Designing a nanobody against a halobacterial DUF7344 protein

This site on a DUF7344 domain-containing protein from Halobacteria poses a mixed chemical problem. Its largely helical surface sets aromatic rings beside acidic and basic side chains, so a binder must cover the rings while accommodating both kinds of charge.

Target: MDGDQLSLDTVFDLLSHSRRRHALAVLGNYDEPMTLADLADEVAVRQHEASLDEISAEEVADIYFRLYHKDVPKLTAADVVAYDQERDLVAADDNLDQCLEHFPARDE

Starting nanobody: QVQLVESGGGLVQPGGRLRLSCAASGFTFKVYIMQWYRQSPGTERELVAAISPSGRYTDYGDSVKGRFTISRDNAKTTVYLEMNSLKPEDTATYYCSANRGGREYWGRGTQVTVSS

Modelled complex:
């Protein structure tokens, strides 16, 4: 099988929310898996343009919720990230680079 | 010690209403995702609804969207499921769940039976 390349419609859907773009940018910079909790911290920093200690624990937890319930299922279904639920680890998967190629110039 | 105790289940006619409650203790409720799952005999558990720690964000299974509403009261450490327009297909054991960073806690479940 030639792999799971994405249609442009799918890529643009995945990139339609800044939260997902921030998450993918963070994962694109890492060579190793990271916890989804750590990814939420990094997304919070980028989204709020503030240090983590300036962002409430409740706001970071809400970002984790949206990553966990909305974004990770969507990204894993598209082979953009891999998620190990037992260890709470998320990592880049085969299609991440395709998404990064289409990042908007503005926020990334 | 973590406890999640569901209540409010029972027998109801099709088209009826029920409100489930889940009283939580033993953890910092306000930073946990709260969820309702259900399971019918011979099936796997499926997500019914989820609510973010602040209560601002929710998610619903497709089969219940528009009929069920999840809410939470962080002061009372309780999560609710308002169930409207109930159908026989909603018959299941309903479980409350709490999640933070991949760690999950589960309640014992409450039975909901929708039958004429």

Numbering runs sequentially along each chain, not by an antibody scheme. All structures and outcomes here are computed, with predicted interfaces rather than experiments deciding each verdict. Each design makes one replacement in the reference, the best nanobody so far, and only a superior design takes over that role.

1. What does Ser54 to Thr do in CDR2? The serine lies against target Glu58 and hydrogen-bonds to Asp62 through side chain and backbone. Result: The design ranks higher and becomes the reference. Threonine keeps these bonds and adds packing on Asp62, probably through its methyl group. Binder Lys30 also gains a salt bridge to Glu58.

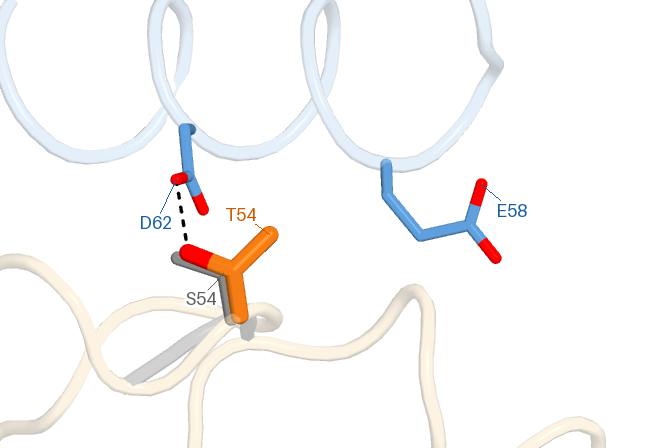
Ser54 to Thr beside Glu58 and Asp62, with the old side chain gray, the new one orange and target residues blue. Dashes in these pictures mark polar contacts in a single prediction; a bond that most other predictions lack is treated as absent in the text.

2. How does Pro53 to Gln fare next door? The proline rests on target Ala61 and Asp62. Result: The predicted effect is positive, and Gln53 is kept. It packs only on Ala61. Binder Glu104 gains a hydrogen bond to target Gln85, while Lys30 leaves Glu58 and Ser52 loses its bond to Asp62. This mixed exchange offers no clear explanation.

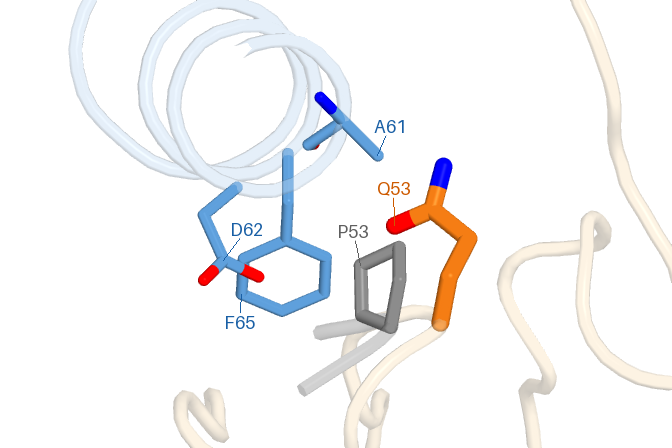
Pro53 to Gln near target Ala61, Asp62 and Phe65.

3. What follows from Ser52 to Arg? This CDR2 serine sits against target Phe65. Result: The design is far inferior by the score. No reliable binding arrangement emerges, suggesting that arginine is too large here.

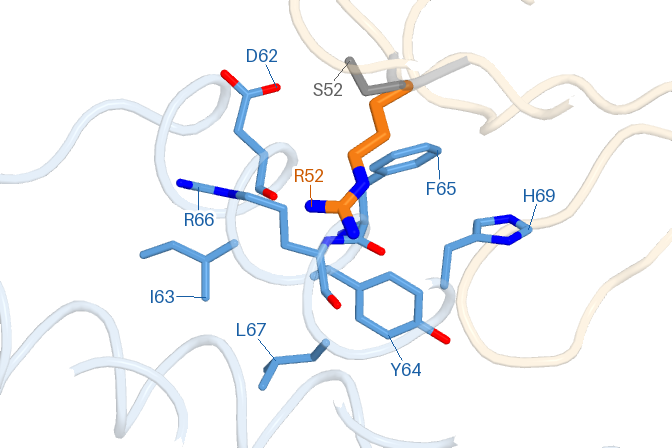
Ser52 to Arg, overlaid on the reference pose, with target residues including Asp62, Phe65 and Arg66.

4. What does Gly101 to Tyr do in CDR3? The glycine only grazes target Tyr64 and Asp88. Result: The replacement is predicted to stabilize the complex and is carried forward. The new ring packs on Ala37 and Tyr64, apparently covering surface that glycine leaves unused.

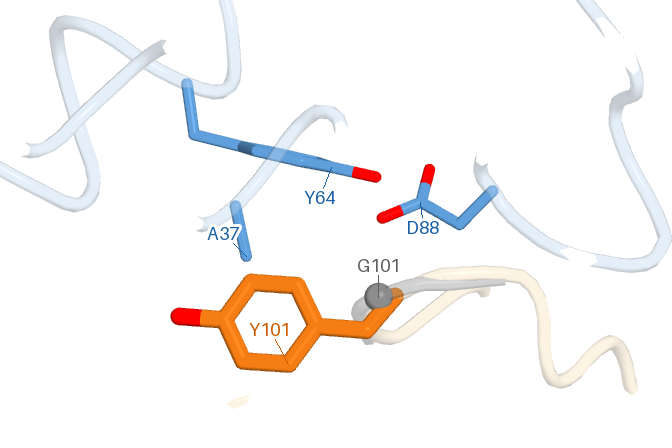
Gly101 to Tyr near target Ala37, Tyr64 and Asp88.

5. How does Tyr101 to His compare? The tyrosine lies against target Ala37 and Tyr64. Result: The change is predicted to be neutral, so Tyr101 stays. Histidine reaches the same partners, suggesting that either ring suffices.

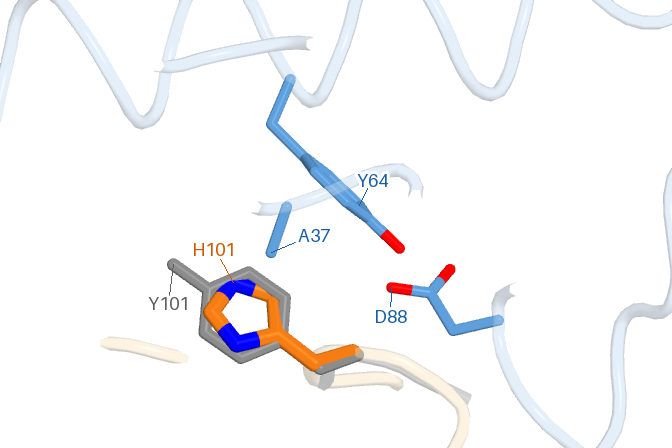
Tyr101 to His near target Ala37, Tyr64 and Asp88.

6. What is the effect of Arg56 to Ile? This CDR2 arginine forms a salt bridge with target Asp62. Result: The design ranks lower. Isoleucine hardly reaches Asp62, and its hydrocarbon side chain offers no polar partner for the carboxylate, which probably explains the loss.

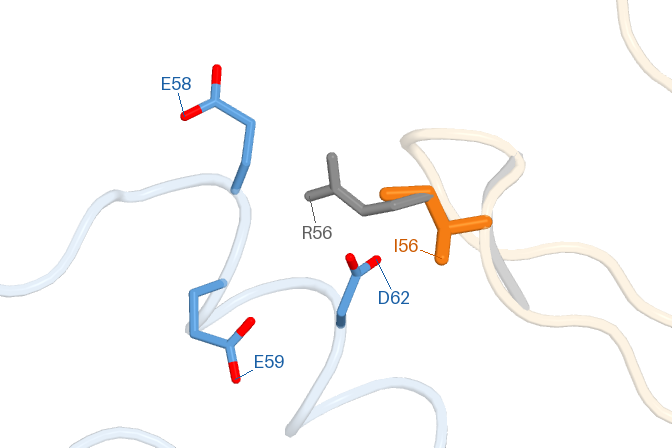
Arg56 to Ile near target Glu58, Glu59 and Asp62.

7. What about Ile51 to Val? This CDR2 residue has only marginal contact with target Phe65. Result: The ranking is about the same, and Ile51 stays. Valine is equally peripheral, so the missing carbon probably matters little.

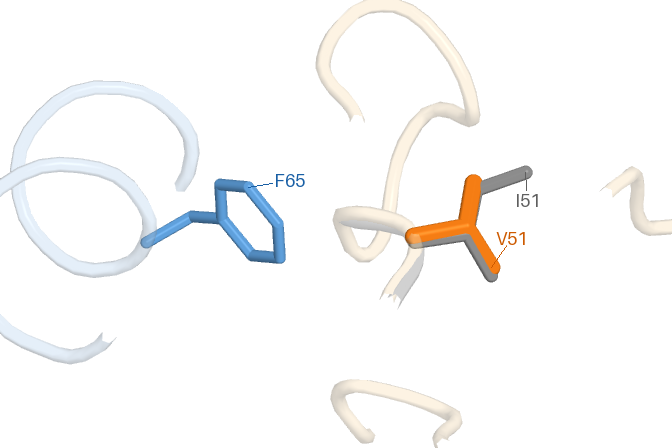
Ile51 to Val near target Phe65.

8. How does Tyr57 to Arg fare? The CDR2 tyrosine lies across target Asp62, Phe65 and Arg66. Result: The predicted effect is negative. Arginine retains these contacts and makes a salt bridge with Asp62, while binder Asp59 gains packing on Phe65 and Lys70. However, the new positive charge sits close to Arg66, and repulsion may outweigh the gains.

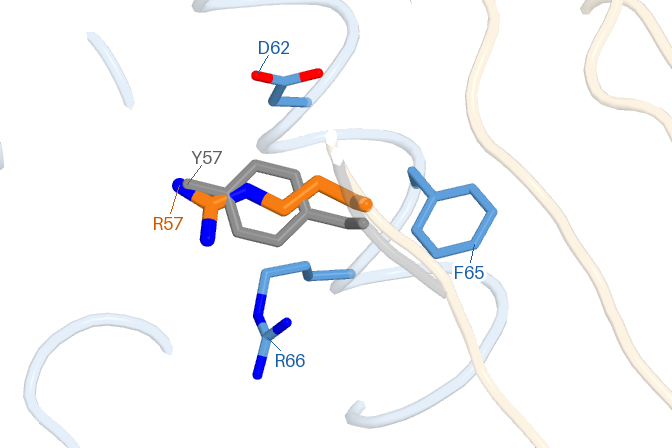
Tyr57 to Arg near target Asp62, Phe65 and Arg66.

9. What does Glu104 to Asp do? This CDR3 glutamate packs against target Gln85 and hydrogen-bonds to it. Result: The design is superior by the score and becomes the reference. Aspartate keeps the bond without the packing. Elsewhere, binder Ser52 bonds to Asp62, Thr54 packs on it, and the Gly102 backbone bonds to Tyr64. The shorter side chain may let both loops settle better.

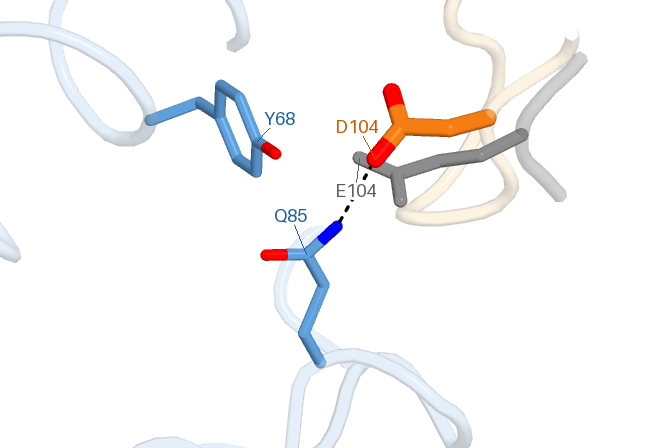
Glu104 to Asp near target Tyr68 and Gln85.

10. What happens with Gln53 to Pro, restoring the starting residue? The glutamine rests on target Ala61. Result: The design ranks far lower. Proline packs on Ala61 and Asp62, Lys30 regains Glu58, and the Thr54 backbone bonds to Asp62, but binder Gln35 and Leu47 lose hold of target His69. The rigid proline may tilt the binder away from that histidine.

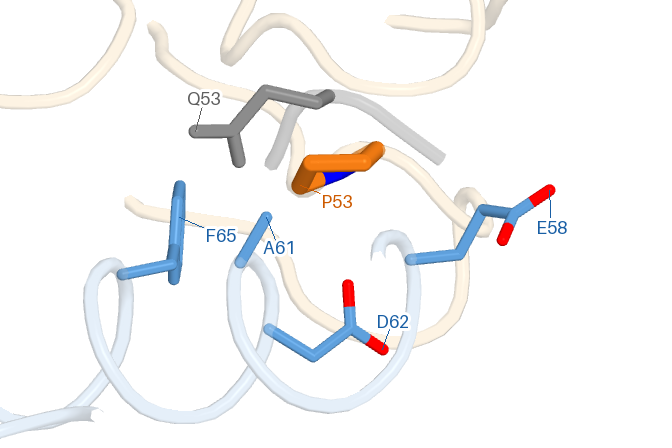
Gln53 to Pro near target Glu58, Ala61, Asp62 and Phe65.

11. What follows from Ala50 to Leu? This CDR2 alanine nestles against target Phe65 and His69. Result: The replacement is predicted to be strongly deleterious. The complex cannot be modelled with confidence, perhaps because leucine crowds the two rings.

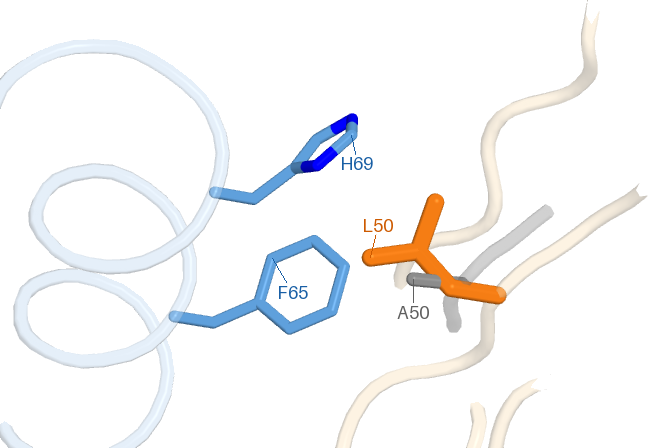
Ala50 to Leu near target Phe65 and His69.

12. How does Ile51 to Val fare in the current reference? The isoleucine still only brushes target Phe65. Result: The predicted effect is again neutral, and Ile51 remains. Valine makes the same faint contact, consistent with a minor role at the interface.

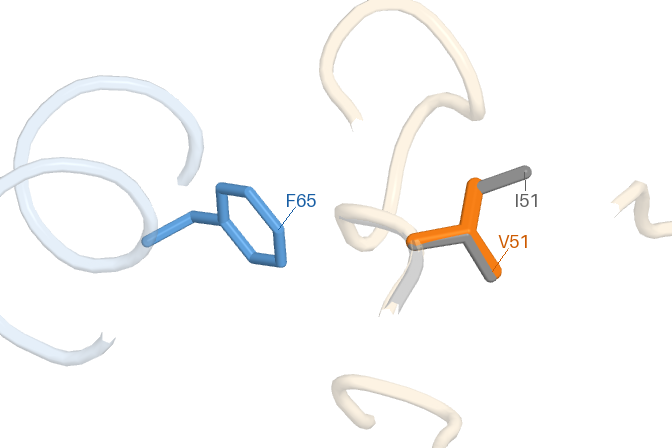
Ile51 to Val beside target Phe65.

13. What does Arg56 to Asn do? The arginine pairs with the charge of target Asp62. Result: The design ranks about level, so Arg56 stays. Asparagine substitutes a hydrogen bond for the salt bridge. Together with the isoleucine variant, this suggests that Asp62 needs a polar partner here, though not necessarily a charged one.

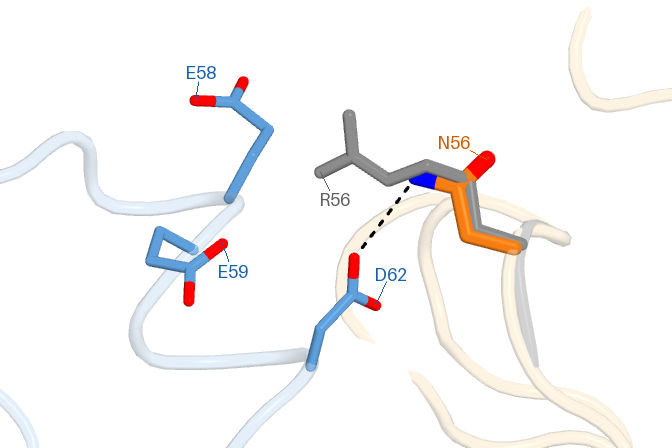
Arg56 to Asn near target Glu58, Glu59 and Asp62.

14. What about Ser52 to Met? The serine now hydrogen-bonds to target Asp62 as well as touching Phe65. Result: The change is predicted to destabilize the complex greatly, leaving no dependable pose. Methionine is uncharged yet fares as poorly as arginine, so bulk, perhaps with loss of the hydroxyl, is the likely problem.

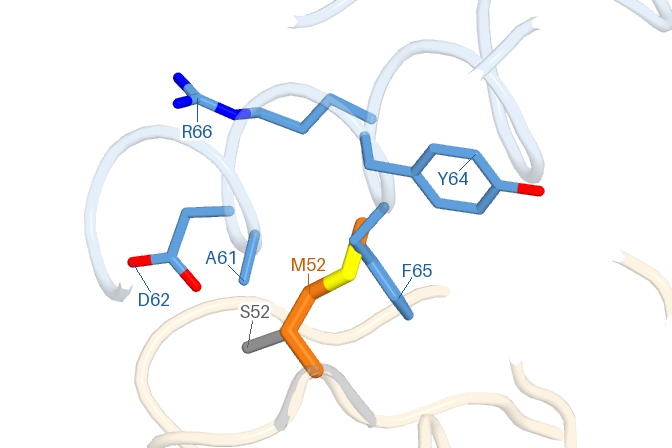
Ser52 to Met, overlaid on the reference pose, with target Ala61, Asp62, Tyr64, Phe65 and Arg66.

15. How does Tyr57 to Glu compare? The tyrosine covers target Asp62, Phe65 and Arg66 and hydrogen-bonds to the last. Result: The replacement is predicted to be neutral, and Tyr57 is retained. Glutamate keeps the packing partners and forms a salt bridge with Arg66, while binder Asp59 gains contact with Phe65. The ring seems dispensable if its substitute complements Arg66.

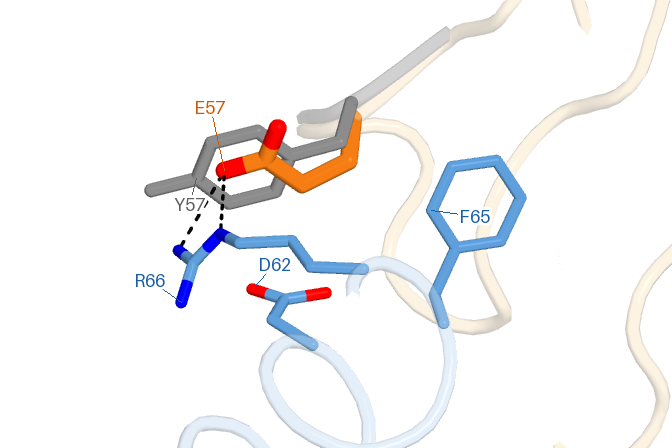
Tyr57 to Glu near target Asp62, Phe65 and Arg66.

16. What is the effect of Ile33 to Val in CDR1? The isoleucine packs among target Tyr64, Phe65 and His69. Result: The design is far inferior by the score. No trustworthy placement is found, suggesting that the fit against these rings is sensitive to even a small trim.

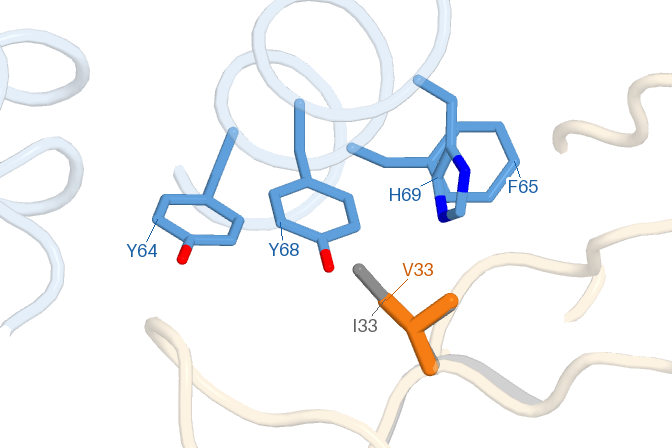
Ile33 to Val near target Tyr64, Phe65, Tyr68 and His69.

17. What does Ala50 to Gln do? The alanine's methyl group meets target Phe65 and His69. Result: The predicted effect is strongly negative, and the binder's position becomes uncertain. Polar glutamine and nonpolar leucine fare alike, which points to a lack of room.

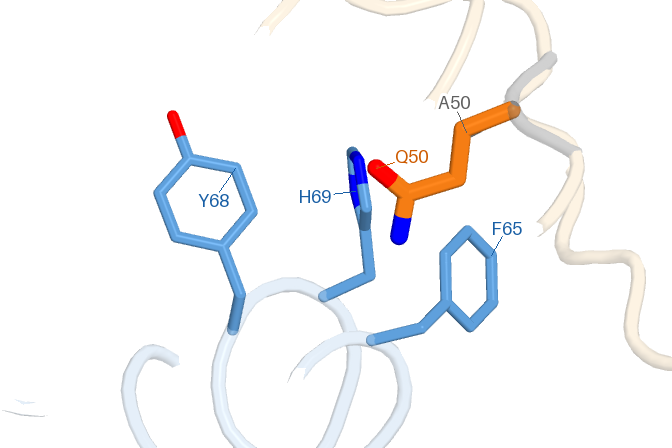
Ala50 to Gln, overlaid on the reference pose, with target Phe65, Tyr68 and His69.

18. How does Ile33 to Ser fare? The isoleucine spans target Tyr64, Phe65 and His69. Result: The design ranks lower. Serine reaches only Phe65. Binder Tyr101 gains contact with Ala61, but Gln53 loses it, and Ser52 and Thr54 lose hydrogen bonds to Asp62. Reduced packing plausibly hurts both serine and valine, although the contacts do not explain why valine suffers more.

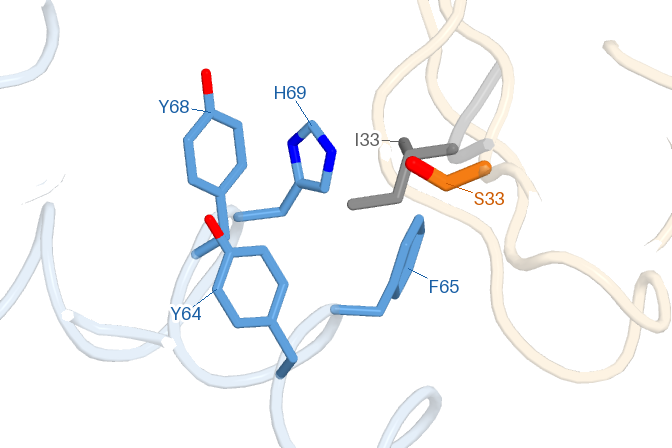
Ile33 to Ser near target Tyr64, Phe65, Tyr68 and His69.

The best nanobody is design 9, combining Ser54 to Thr, Pro53 to Gln, Gly101 to Tyr and Glu104 to Asp. It ranks far higher than the start, and its interface is confidently predicted.

Final nanobody: QVQLVESGGGLVQPGGRLRLSCAASGFTFKVYIMQWYRQSPGTERELVAAISQTGRYTDYGDSVKGRFTISRDNAKTTVYLEMNSLKPEDTATYYCSANRYGRDYWGRGTQVTVSS

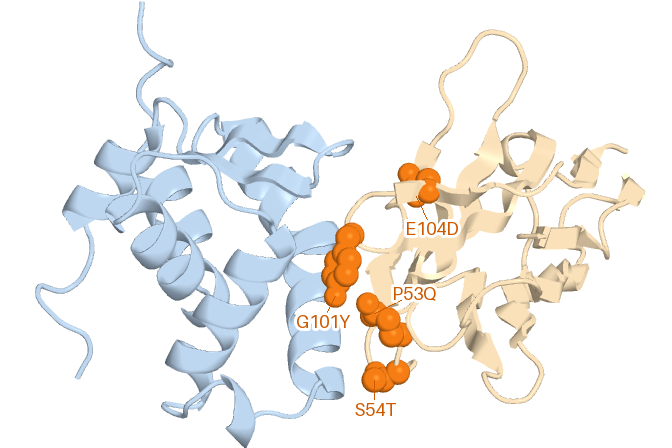
The final complex, with the target pale blue, the binder pale orange and side chains that differ from the start as orange spheres.

Against target Tyr64, Phe65 and His69, the predictions favor a close fit: isoleucine at binder position 33, with small residues at Ala50 and Ser52. Around target Asp62 they favor polar partners, with threonine at 54 and arginine or asparagine at 56. Position 57 accepts tyrosine or glutamate facing Arg66. In CDR3, they favor a ring at 101 against Ala37 and Tyr64, and aspartate at 104 toward Gln85. Binder Gln35 and Leu47 on His69, Asp59 on Lys70 and Asn99 on Tyr68 also support the modelled interface, but are untested.

Position 51 tolerates isoleucine or valine. The predictions argue against shrinking 33, enlarging 50 or 52, using proline instead of glutamine at 53, putting a nonpolar side chain at 56, or placing a positive charge at 57 beside the target's Arg66.